# Editing an antibody Fv against a phage protein

The target is a phage protein from Pseudomonadota, or possibly one domain of it. The site is mostly helical, with hydrophobic side chains flanked by charged ones.

Target sequence: MNKKPPKSYMSEEEREKLRARGISQNNIYVFESRAADKANDDKTSWEWLAMAELPAPALLGLKKRCGAQFIRDMGFPTRRADAEYGQDWLDRDIIIASVPF

Starting Fv: VH: EVQLVQSGAEVKKPGASVKVSCKASGYDFTLHDIHWVRQAPGQGLEWIGYIIPNDGDTTYRRKFQGRVTMTADTSTSTVYMELSSLRSEDTAVYYCARGNPLFGKLDYWGQGTLVTVSS VL: DVQVTQSPSSLSASVGDRVTITCRSSQSSLDFFGDDALSWYLHKPGKAPQLLIYEASTRASGVPDRFSGSGSGTDFTLTISSLQPEDFATYYCQQDYDNIYTFGQGTKVEIK

Backbone model:
Amino acid sequence: MNKKPPKSYMSEEEREKLRARGISQNNIYVFESRAADKANDDKTSWEWLAMAELPAPALLGLKKRCGAQFIRDMGFPTRRADAEYGQDWLDRDIIIASVPF
Amino acid sequence: EVQLVQSGAEVKKPGASVKVSCKASGYDFTLHDIHWVRQAPGQGLEWIGYIIPNDGDTTYRRKFQGRVTMTADTSTSTVYMELSSLRSEDTAVYYCARGNPLFGKLDYWGQGTLVTVSS
Amino acid sequence: DVQVTQSPSSLSASVGDRVTITCRSSQSSLDFFGDDALSWYLHKPGKAPQLLIYEASTRASGVPDRFSGSGSGTDFTLTISSLQPEDFATYYCQQDYDNIYTFGQGTKVEIK
């Protein structure tokens, strides 16, 4: 299932440089998120971030800061967190010693 | 343009409560948390806590736990901070500020609300 | 609790001077992107604080080039390369550690 991509503040040349360095598509979404933030486009920044399959601890950190409903509404991919914490992790309190933001 | 507009100055007696409002505009209210920071006379900035407006989830600095309550009304894009059991040392200018959880920054601030606690 | 200490507490300077302010934290802290979760603010009496720098060295939108931030880990510096009349203010650093925000005590920059 394909999401419509948000507005990009990166040039195709910048993206190709990242791909040439071996940067994954998930990490390119993270770079797009940062570029949108620098352009002061907060909504686009979040939309780009929500396209990435974030590591389980990173997504858990976002839940703790933004709430479970935000994770659902933005449509963050949850496969890695589901595998790590169980399918119902959004509804449970999960405590780890540090969040690897 | 992002704006945070706060309610007017308050004068309270010790033991009372105060409720300060912060109306946000110019951005999607659900994308950012709202923080409260105060400055007592002659002192620096002191962080109180934040609220996630859409869920109502809050985090408070430990010294304020039990005395502060933050709430949000998404239909009016307004956040409220209530501080109870006021003491003279709670006299301060109270600011709301828009957060960004990805960066840990406070990028836009309200104009401030002076709360004076005196006998 | 994280301790955040600024130095100096105050300084006197003239227009055109280069000003440096240091910030030390008892704990290192990274933001979501793996950069230091350290911000700098300018605050004038009767006005709201203004974000200058985040991620230790990233200038906020609309902030003049004379403001720069540096450092990493627990030691950070704000530099004003050529002080302007509007820069006489109190400056604060702030760290986000585990969703708890801690401000330094502030550095007042005054006219000599």
């Amino acid at each position: 299932m394909n999401k419509k991509p948000p507005k990009s503040y990166m040039s195709e040349e910048e993206r190709e440089k990242l791909r040439a360095r071996g940067i994954s598509q998930n990490n390119i979404y993270v770079f797009e998120s940062r570029a949108a933030d620098k352009a002061n486009d907060d909504k686009t920044s979040w939309e780009w971030l929500a396209m990435a399959e974030l590591p389980a601890p990173a997504l858990l950190g976002l839940k703790k800061r933004c709430g479970a409903q935000f994770i659902r509404d933005m449509g963050f991919p949850t496969r890695r967190a589901d595998a790590e914490y169980g399918q119902d992790w959004l509804d449970r309190d999960i405590i780890i010693a540090s969040v690897p933001f | 343009e992002v704006q945070l507009v706060q309610s007017g100055a308050e004068v309270k007696k010790p033991g009372a409560s105060v409720k300060v409002s912060c109306k946000a505009s110019g951005y999607d209210f659900t994308l950012h948390d709202i923080h409260w920071v105060r400055q007592a006379p002659g002192q620096g900035l002191e962080w109180i806590g934040y609220i996630i407006p859409n869920d109502g989830d809050t985090t408070y600095r430990r010294k304020f736990q039990g005395r502060v309550t933050m709430t949000a009304d998404t239909s009016t894009s307004t956040v409220y901070m209530e501080l109870s059991s006021l003491r003279s040392e709670d006299t301060a200018v109270y600011y709301c500020a828009r957060g960004n959880p990805l960066f840990g920054k406070l990028d836009y601030w309200g104009q401030g609300t002076l709360v004076t606690v005196s006998s | 609790d994280v301790q955040v200490t600024q130095s100096p507490s105050s300084l006197s300077a003239s227009v055109g001077d280069r000003v440096t302010i240091t910030c030390r934290s008892s704990q290192s802290s990274l933001d979501f992107f793996g950069d230091d979760a350290l911000s700098w603010y300018l605050h004038k009496p009767g006005k709201a604080p203004q974000l200058l720098i985040y991620e230790a060295s990233t200038r906020a939108s609309g902030v003049p080039d004379r403001f720069s931030g540096s450092g990493s880990g627990t030691d950070f510096t704000l530099t004003i390369s050529s002080l302007q009349p509007e820069d006489f203010a109190t400056y604060y650093c702030q760290q986000d550690y585990d969703n708890i925000y801690t401000f330094g005590q502030g550095t007042k920059v005054e006219i000599k």

Binder residues carry HC (heavy chain) or LC (light chain), and unprefixed residues belong to the target. Numbering runs sequentially along each chain. Nothing here is measured: both the structures and the effects on binding are computed predictions.

At the start, HC CDR3 lies against W46 and L49, while LC CDR1 reaches V30, L54 and L62. Salt bridges run to R34, D37, D42 and R65.

## The loops facing W46, R34 and R65

Trial 1 combines HC H32Q, HC I52Q and HC P101M. If these edits are made, the binder is predicted to bind worse. Originally, HC H32 hydrogen-bonds to D42, HC I52 and HC P101 rest against R65 and C66, and the proline also meets W46. The variant cannot be placed reliably, so its contacts are unknown.

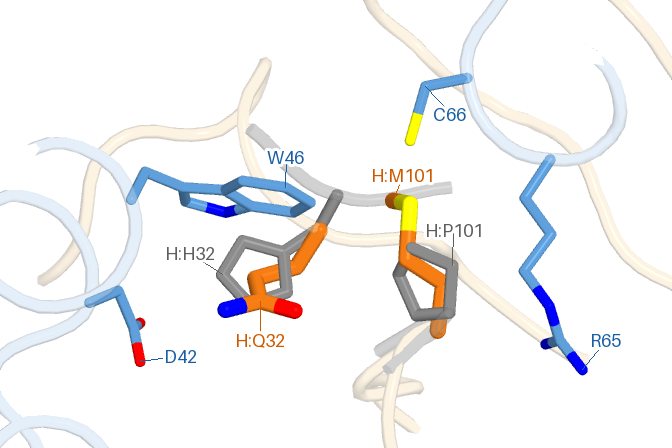
HC P101M and HC H32Q near D42, W46, R65 and C66, with old side chains gray, new ones orange and target residues blue. The close-ups each come from a single predicted structure, whose polar contacts are dashed; the text counts only contacts that most of the models share.

Trial 2 pairs LC L30Y with LC E55W, and our model estimates that they diminish binding. LC L30 only grazes F101, whereas LC E55 forms a salt bridge with R34. Losing that charge is a plausible cost, but the new complex is too uncertain to interpret.

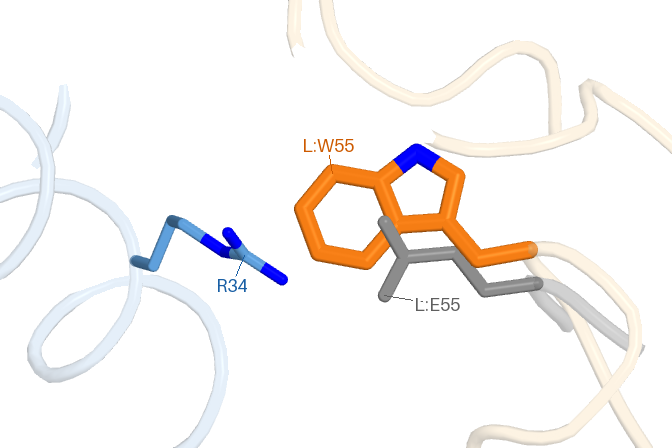
LC E55W beside target R34.

In trial 3, LC N99G is predicted to render the binder far more potent. The asparagine lies against R65 and hydrogen-bonds to it, while glycine hardly reaches it. Elsewhere, HC D55 gains contact with G67 and a hydrogen bond to the A68 backbone, although HC D107 approaches the like-charged D42. Removing the side chain may let the Fv settle differently. This becomes the current lead.

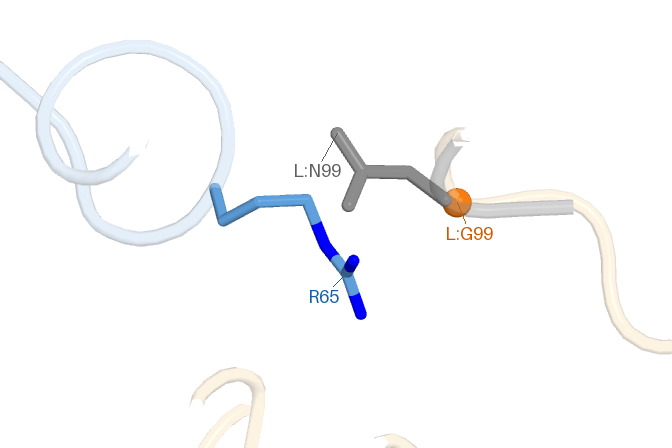
LC N99G beside target R65.

Trial 4 makes HC Y108S and LC D98Y, with which the binder is expected to bind worse. Serine loses the tyrosine's hydrogen bond to N40, and LC Y98 trades a salt bridge with K64 for contact with target S98. The new HC D55 contacts also disappear. Any of these losses could contribute.

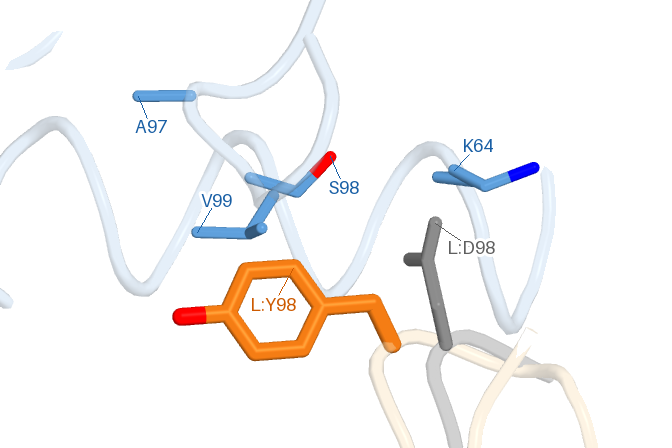
LC D98Y with target K64, A97, S98 and V99.

Trial 5 is HC L31G, which our model estimates leaves binding about the same. Leucine contacts K43, W46 and F70, with a backbone hydrogen bond to W46. Glycine only brushes the two aromatics, and HC P101 loses W46 too. New contact between HC T30 and F70 may partly compensate. The current lead keeps leucine.

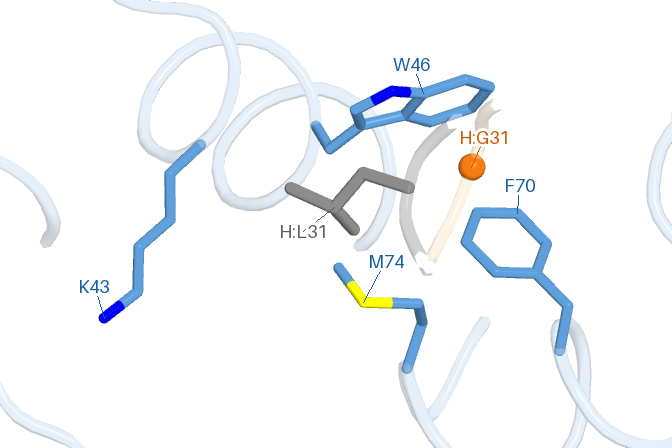
HC L31G with target K43, W46, F70 and M74.

In trial 6, HC D33N, LC L30F and LC D35E together render the binder more potent in the prediction. HC D33 no longer holds its initial salt bridge in the current lead, and asparagine instead hydrogen-bonds to the R65 backbone. The HC P101 backbone also gains a bond to R65. LC F30 skims P100 and F101, where leucine had no stable contact, while LC E35 gives up the aspartate's bridge to R34. Their effects cannot be separated, and all three are carried forward.

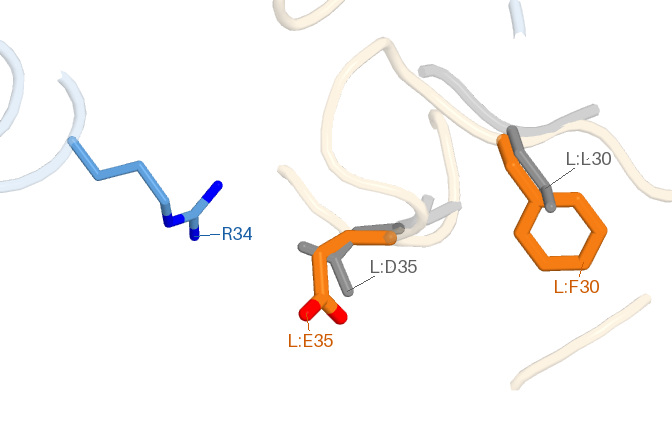
LC D35E and LC L30F, shown with target R34.

## The L49 patch and the surrounding rim

Trial 7 introduces HC D55Y and HC L102M. If both are made, the binder is predicted to bind worse. The aspartate sits loosely by G67 and A68, whereas tyrosine reaches Q69 and F70 and hydrogen-bonds to D73. Methionine keeps W46 and L49 and adds S45. Despite other gains, HC L31 loses F70, HC I52 loses R65, and the HC P101 backbone bond goes, which may outweigh the added surface.

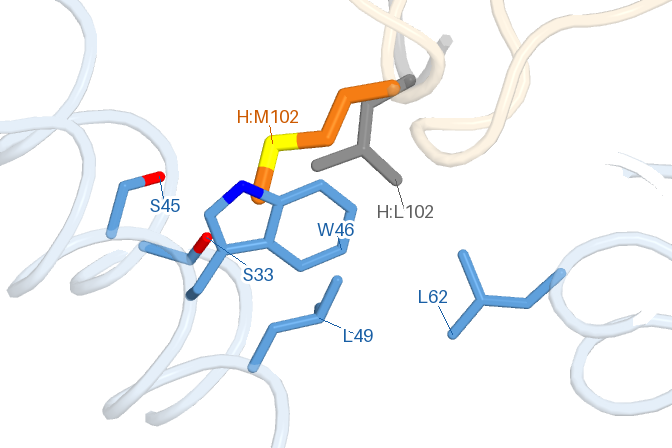
HC L102M among target S33, S45, W46, L49 and L62.

For trial 8, our model estimates that HC H32F, HC L102I and LC F32L diminish binding. Both HC positions keep their partners, but the smaller LC L32 no longer reaches F101. D37 also loses its salt bridge with HC K105 and its hydrogen bond with LC Y54. Even fairly conservative swaps can apparently disturb polar contacts elsewhere.

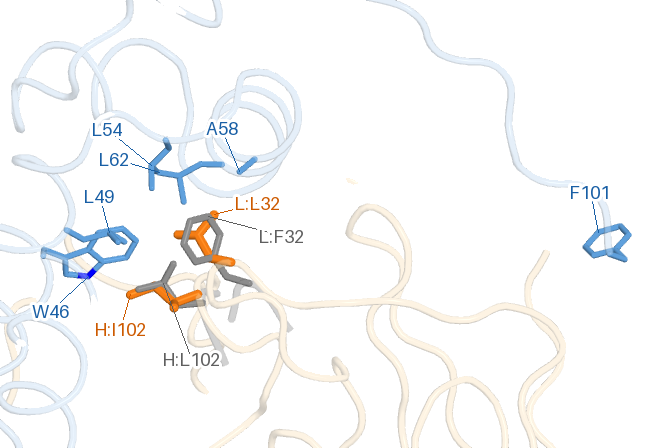
LC F32L and HC L102I with target W46, L49, L54, A58, L62 and F101.

In trial 9, LC D31N and LC D98N are predicted to make the binder more potent. LC position 31 stays in marginal contact with F101, while LC position 98 goes from loose contacts to a hydrogen bond between its backbone and K64. Hydrogen bonds from LC Y54 to D37 and LC S61 to N40 are lost. Neutral amides may help because poorly paired carboxylates are costly to pull out of water. Both edits join the current lead.

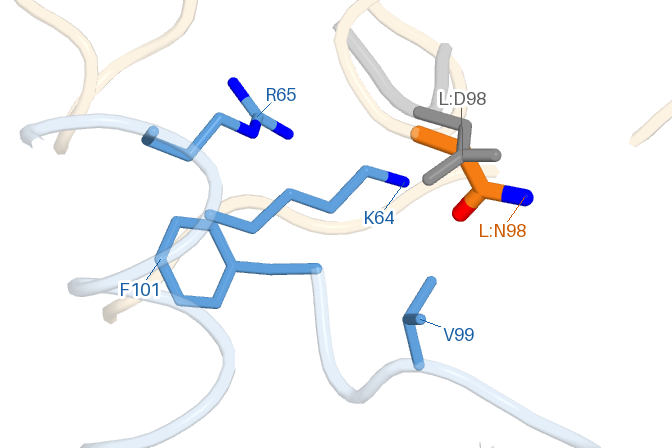
LC D98N near target K64, R65, V99 and F101.

Trial 10 combines HC N54A, LC F33E and LC E55H, and the binder is expected to bind far worse. Alanine gives up only faint contacts around F70. LC E33 stays against V30 and forms a salt bridge with R34, but histidine loses the bridge LC E55 made, and LC F32 slips off L62. The relocated charge seems a poor substitute for an aromatic ring and an acid together.

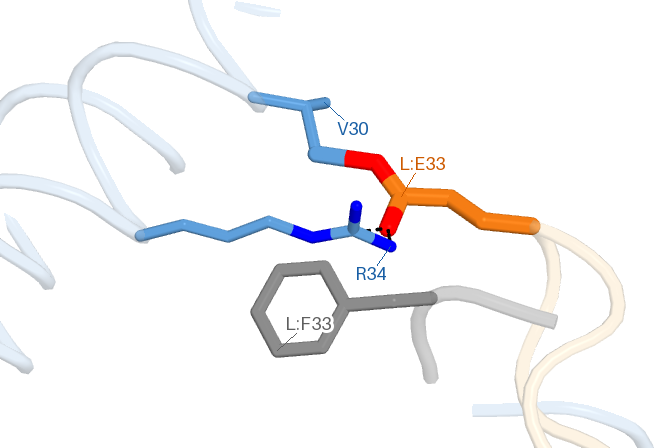
LC F33E by target V30 and R34, with the old binder overlaid on the new pose.

## The edge near F70

Trial 11 tests HC D55Y alone, and our model estimates that it weakens binding. Tyrosine replaces light contact at G67 and A68 with packing against Q69 and F70, plus hydrogen bonds to D73 and the F70 backbone. These richer contacts do not explain the result.

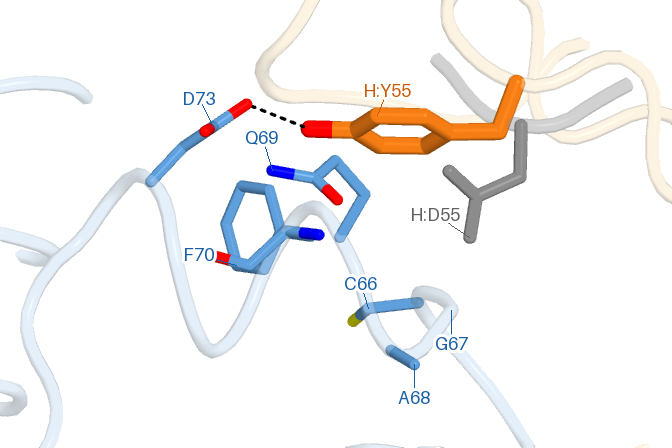
HC D55Y along target C66 to F70 and D73.

In trial 12, HC T30R leaves the predicted potency about the same. Threonine and arginine both merely graze F70, consistent with a peripheral position. The edit is not kept.

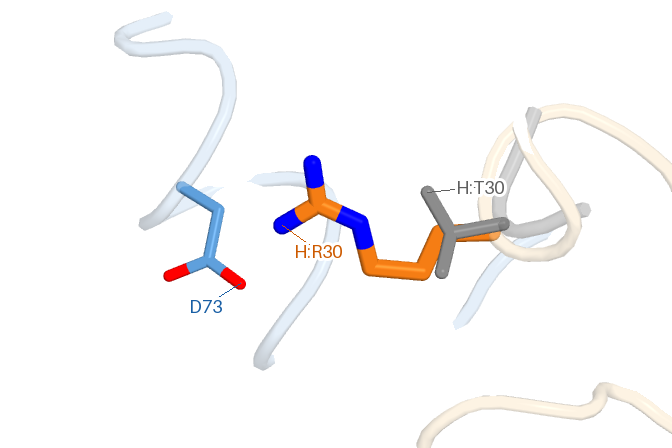
HC T30R, shown with target D73.

## Around R34 and R65

Trial 13 makes HC P101V, LC F33Y and LC Y54K. With these, the binder is predicted to bind far worse. LC Y33 adds a hydrogen bond to target S33, and lysine turns a faint D37 contact into a salt bridge while also bonding to N40. However, valine lacks the proline's contact with W46, and HC L31 loses W46 as well. The polar gains may not repay disrupted packing around this tryptophan, though no edit is isolated.

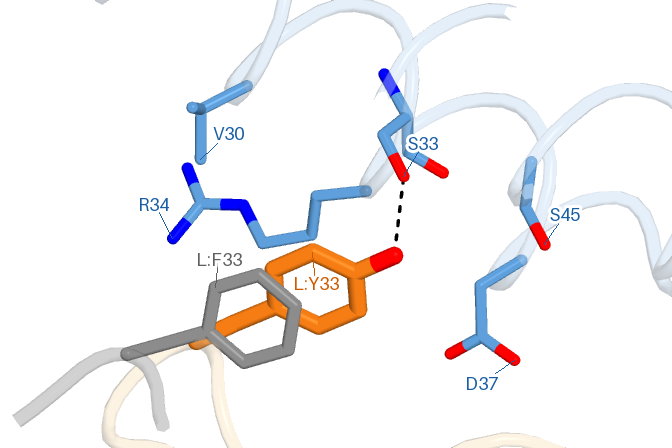
LC F33Y with target V30, S33, R34, D37 and S45.

Trial 14 is LC D96W, which our model estimates sharply diminishes binding. The aspartate forms a salt bridge with R65, whereas tryptophan simply lies against R65 and F101. The arginine probably needs its counter-charge, although added bulk could also hurt.

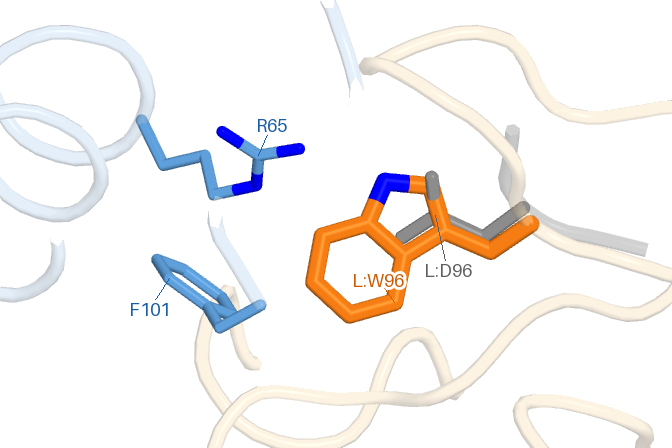
LC D96W beside target R65 and F101.

In trial 15, LC F32L and LC E55R are predicted to render the binder far less potent. Leucine loses L62 and picks up A58. The charge reversal moves the salt bridge at LC position 55 from R34 to D37, and LC E35 takes over R34. Placing a positive charge near R34, shrinking the aromatic side chain, or both may be responsible.

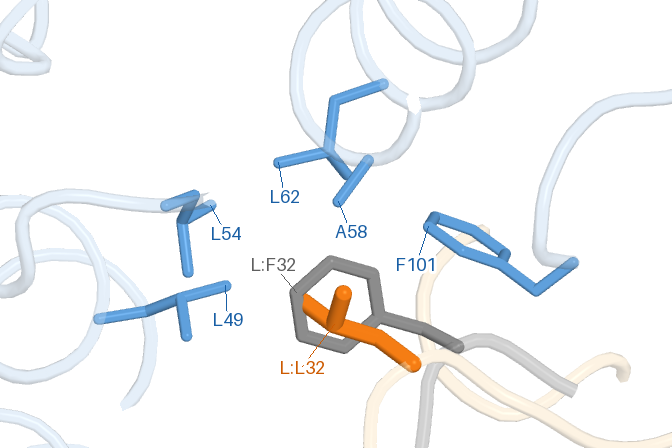
LC F32L among target L49, L54, A58, L62 and F101.

## HC CDR2 and the hydrophobic contacts

Trial 16 makes HC I52Y, and the binder is expected to bind far worse. Isoleucine fits against R65 and C66, while tyrosine contacts C66 and F70. HC N33 loses its bond to the R65 backbone and HC L31 loses D42, suggesting that the ring is too large here.

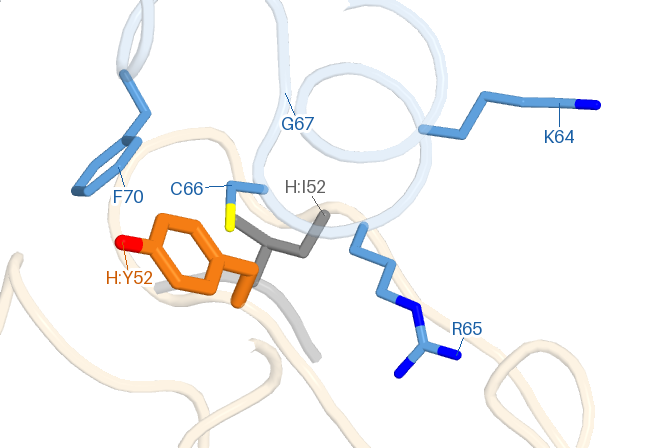
HC I52Y near target K64 to G67 and F70.

For trial 17, our model estimates that HC D55F reduces binding. Like tyrosine, phenylalanine leaves G67 and A68 for Q69 and F70. Since both rings fare worse, bulk or loss of the acid is a likelier cause than the tyrosine hydroxyl.

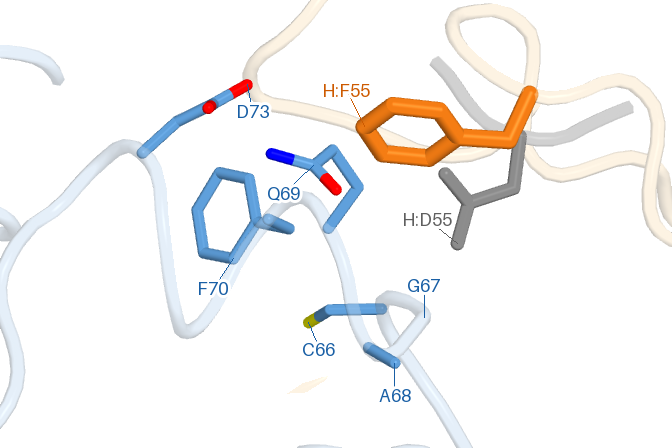
HC D55F along target C66 to F70 and D73.

In trial 18, HC L102V and LC F33Q are predicted to make the binder much less potent. The shorter valine keeps W46 but loses L49. Glutamine keeps V30 but exchanges the ring's packing against R34 for a hydrogen bond. New hydrogen bonds to K64 and D37 apparently cannot make up for the lost nonpolar contact.

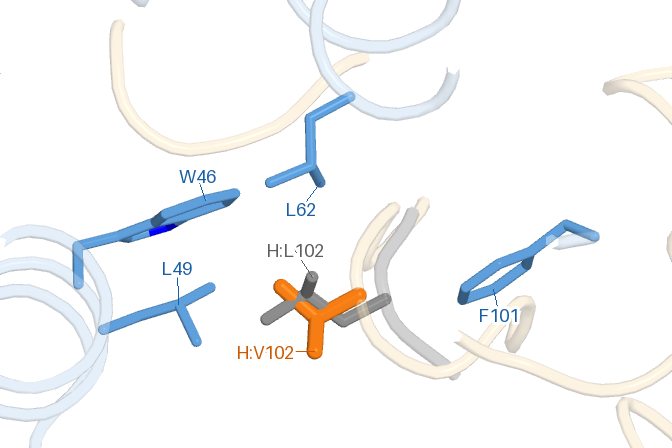
HC L102V with target W46, L49, L62 and F101.

## The whole interface

The best design overall comes from trial 9 and is predicted to bind far better than the start. It carries HC D33N, LC L30F, LC D31N, LC D35E, LC D98N and LC N99G.

Final Fv: VH: EVQLVQSGAEVKKPGASVKVSCKASGYDFTLHNIHWVRQAPGQGLEWIGYIIPNDGDTTYRRKFQGRVTMTADTSTSTVYMELSSLRSEDTAVYYCARGNPLFGKLDYWGQGTLVTVSS VL: DVQVTQSPSSLSASVGDRVTITCRSSQSSFNFFGEDALSWYLHKPGKAPQLLIYEASTRASGVPDRFSGSGSGTDFTLTISSLQPEDFATYYCQQDYNGIYTFGQGTKVEIK

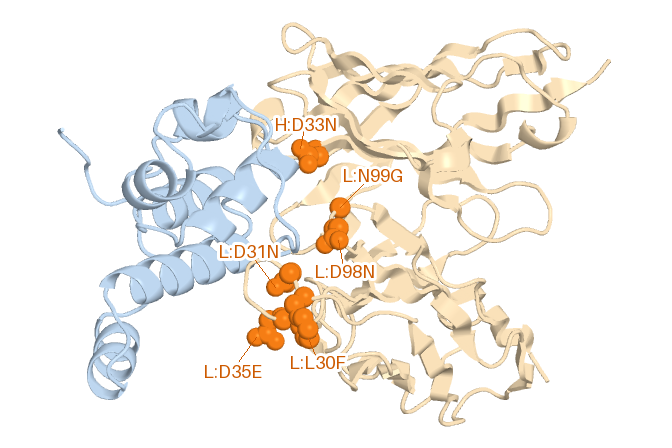
The final complex, with the target pale blue, the binder pale orange and side chains that differ from the start as orange spheres.

The predictions favor a closely fitted hydrophobic center: HC P101 and HC L102 against W46, LC F32 in the patch formed by L49, L54, L62 and F101, and LC F33 over V30 and R34. That evidence comes from combined edits. Single edits make the clearest case around R65, favoring isoleucine over tyrosine at HC 52, aspartate over tryptophan at LC 96, and glycine over asparagine at LC 99.

Around that center, the favored design pairs LC E55 with R34, HC K105 with D37 and HC R98 with D42. It has neutral amides at HC 33, LC 31 and LC 98, where the aspartates had little to pair with when replaced. HC 30 and HC 31 tolerate the edits tried.

The predictions argue against aromatics at HC 55, removing the acids at LC 55 or LC 96, and shrinking the central hydrophobic side chains, even when the replacement brings new contacts.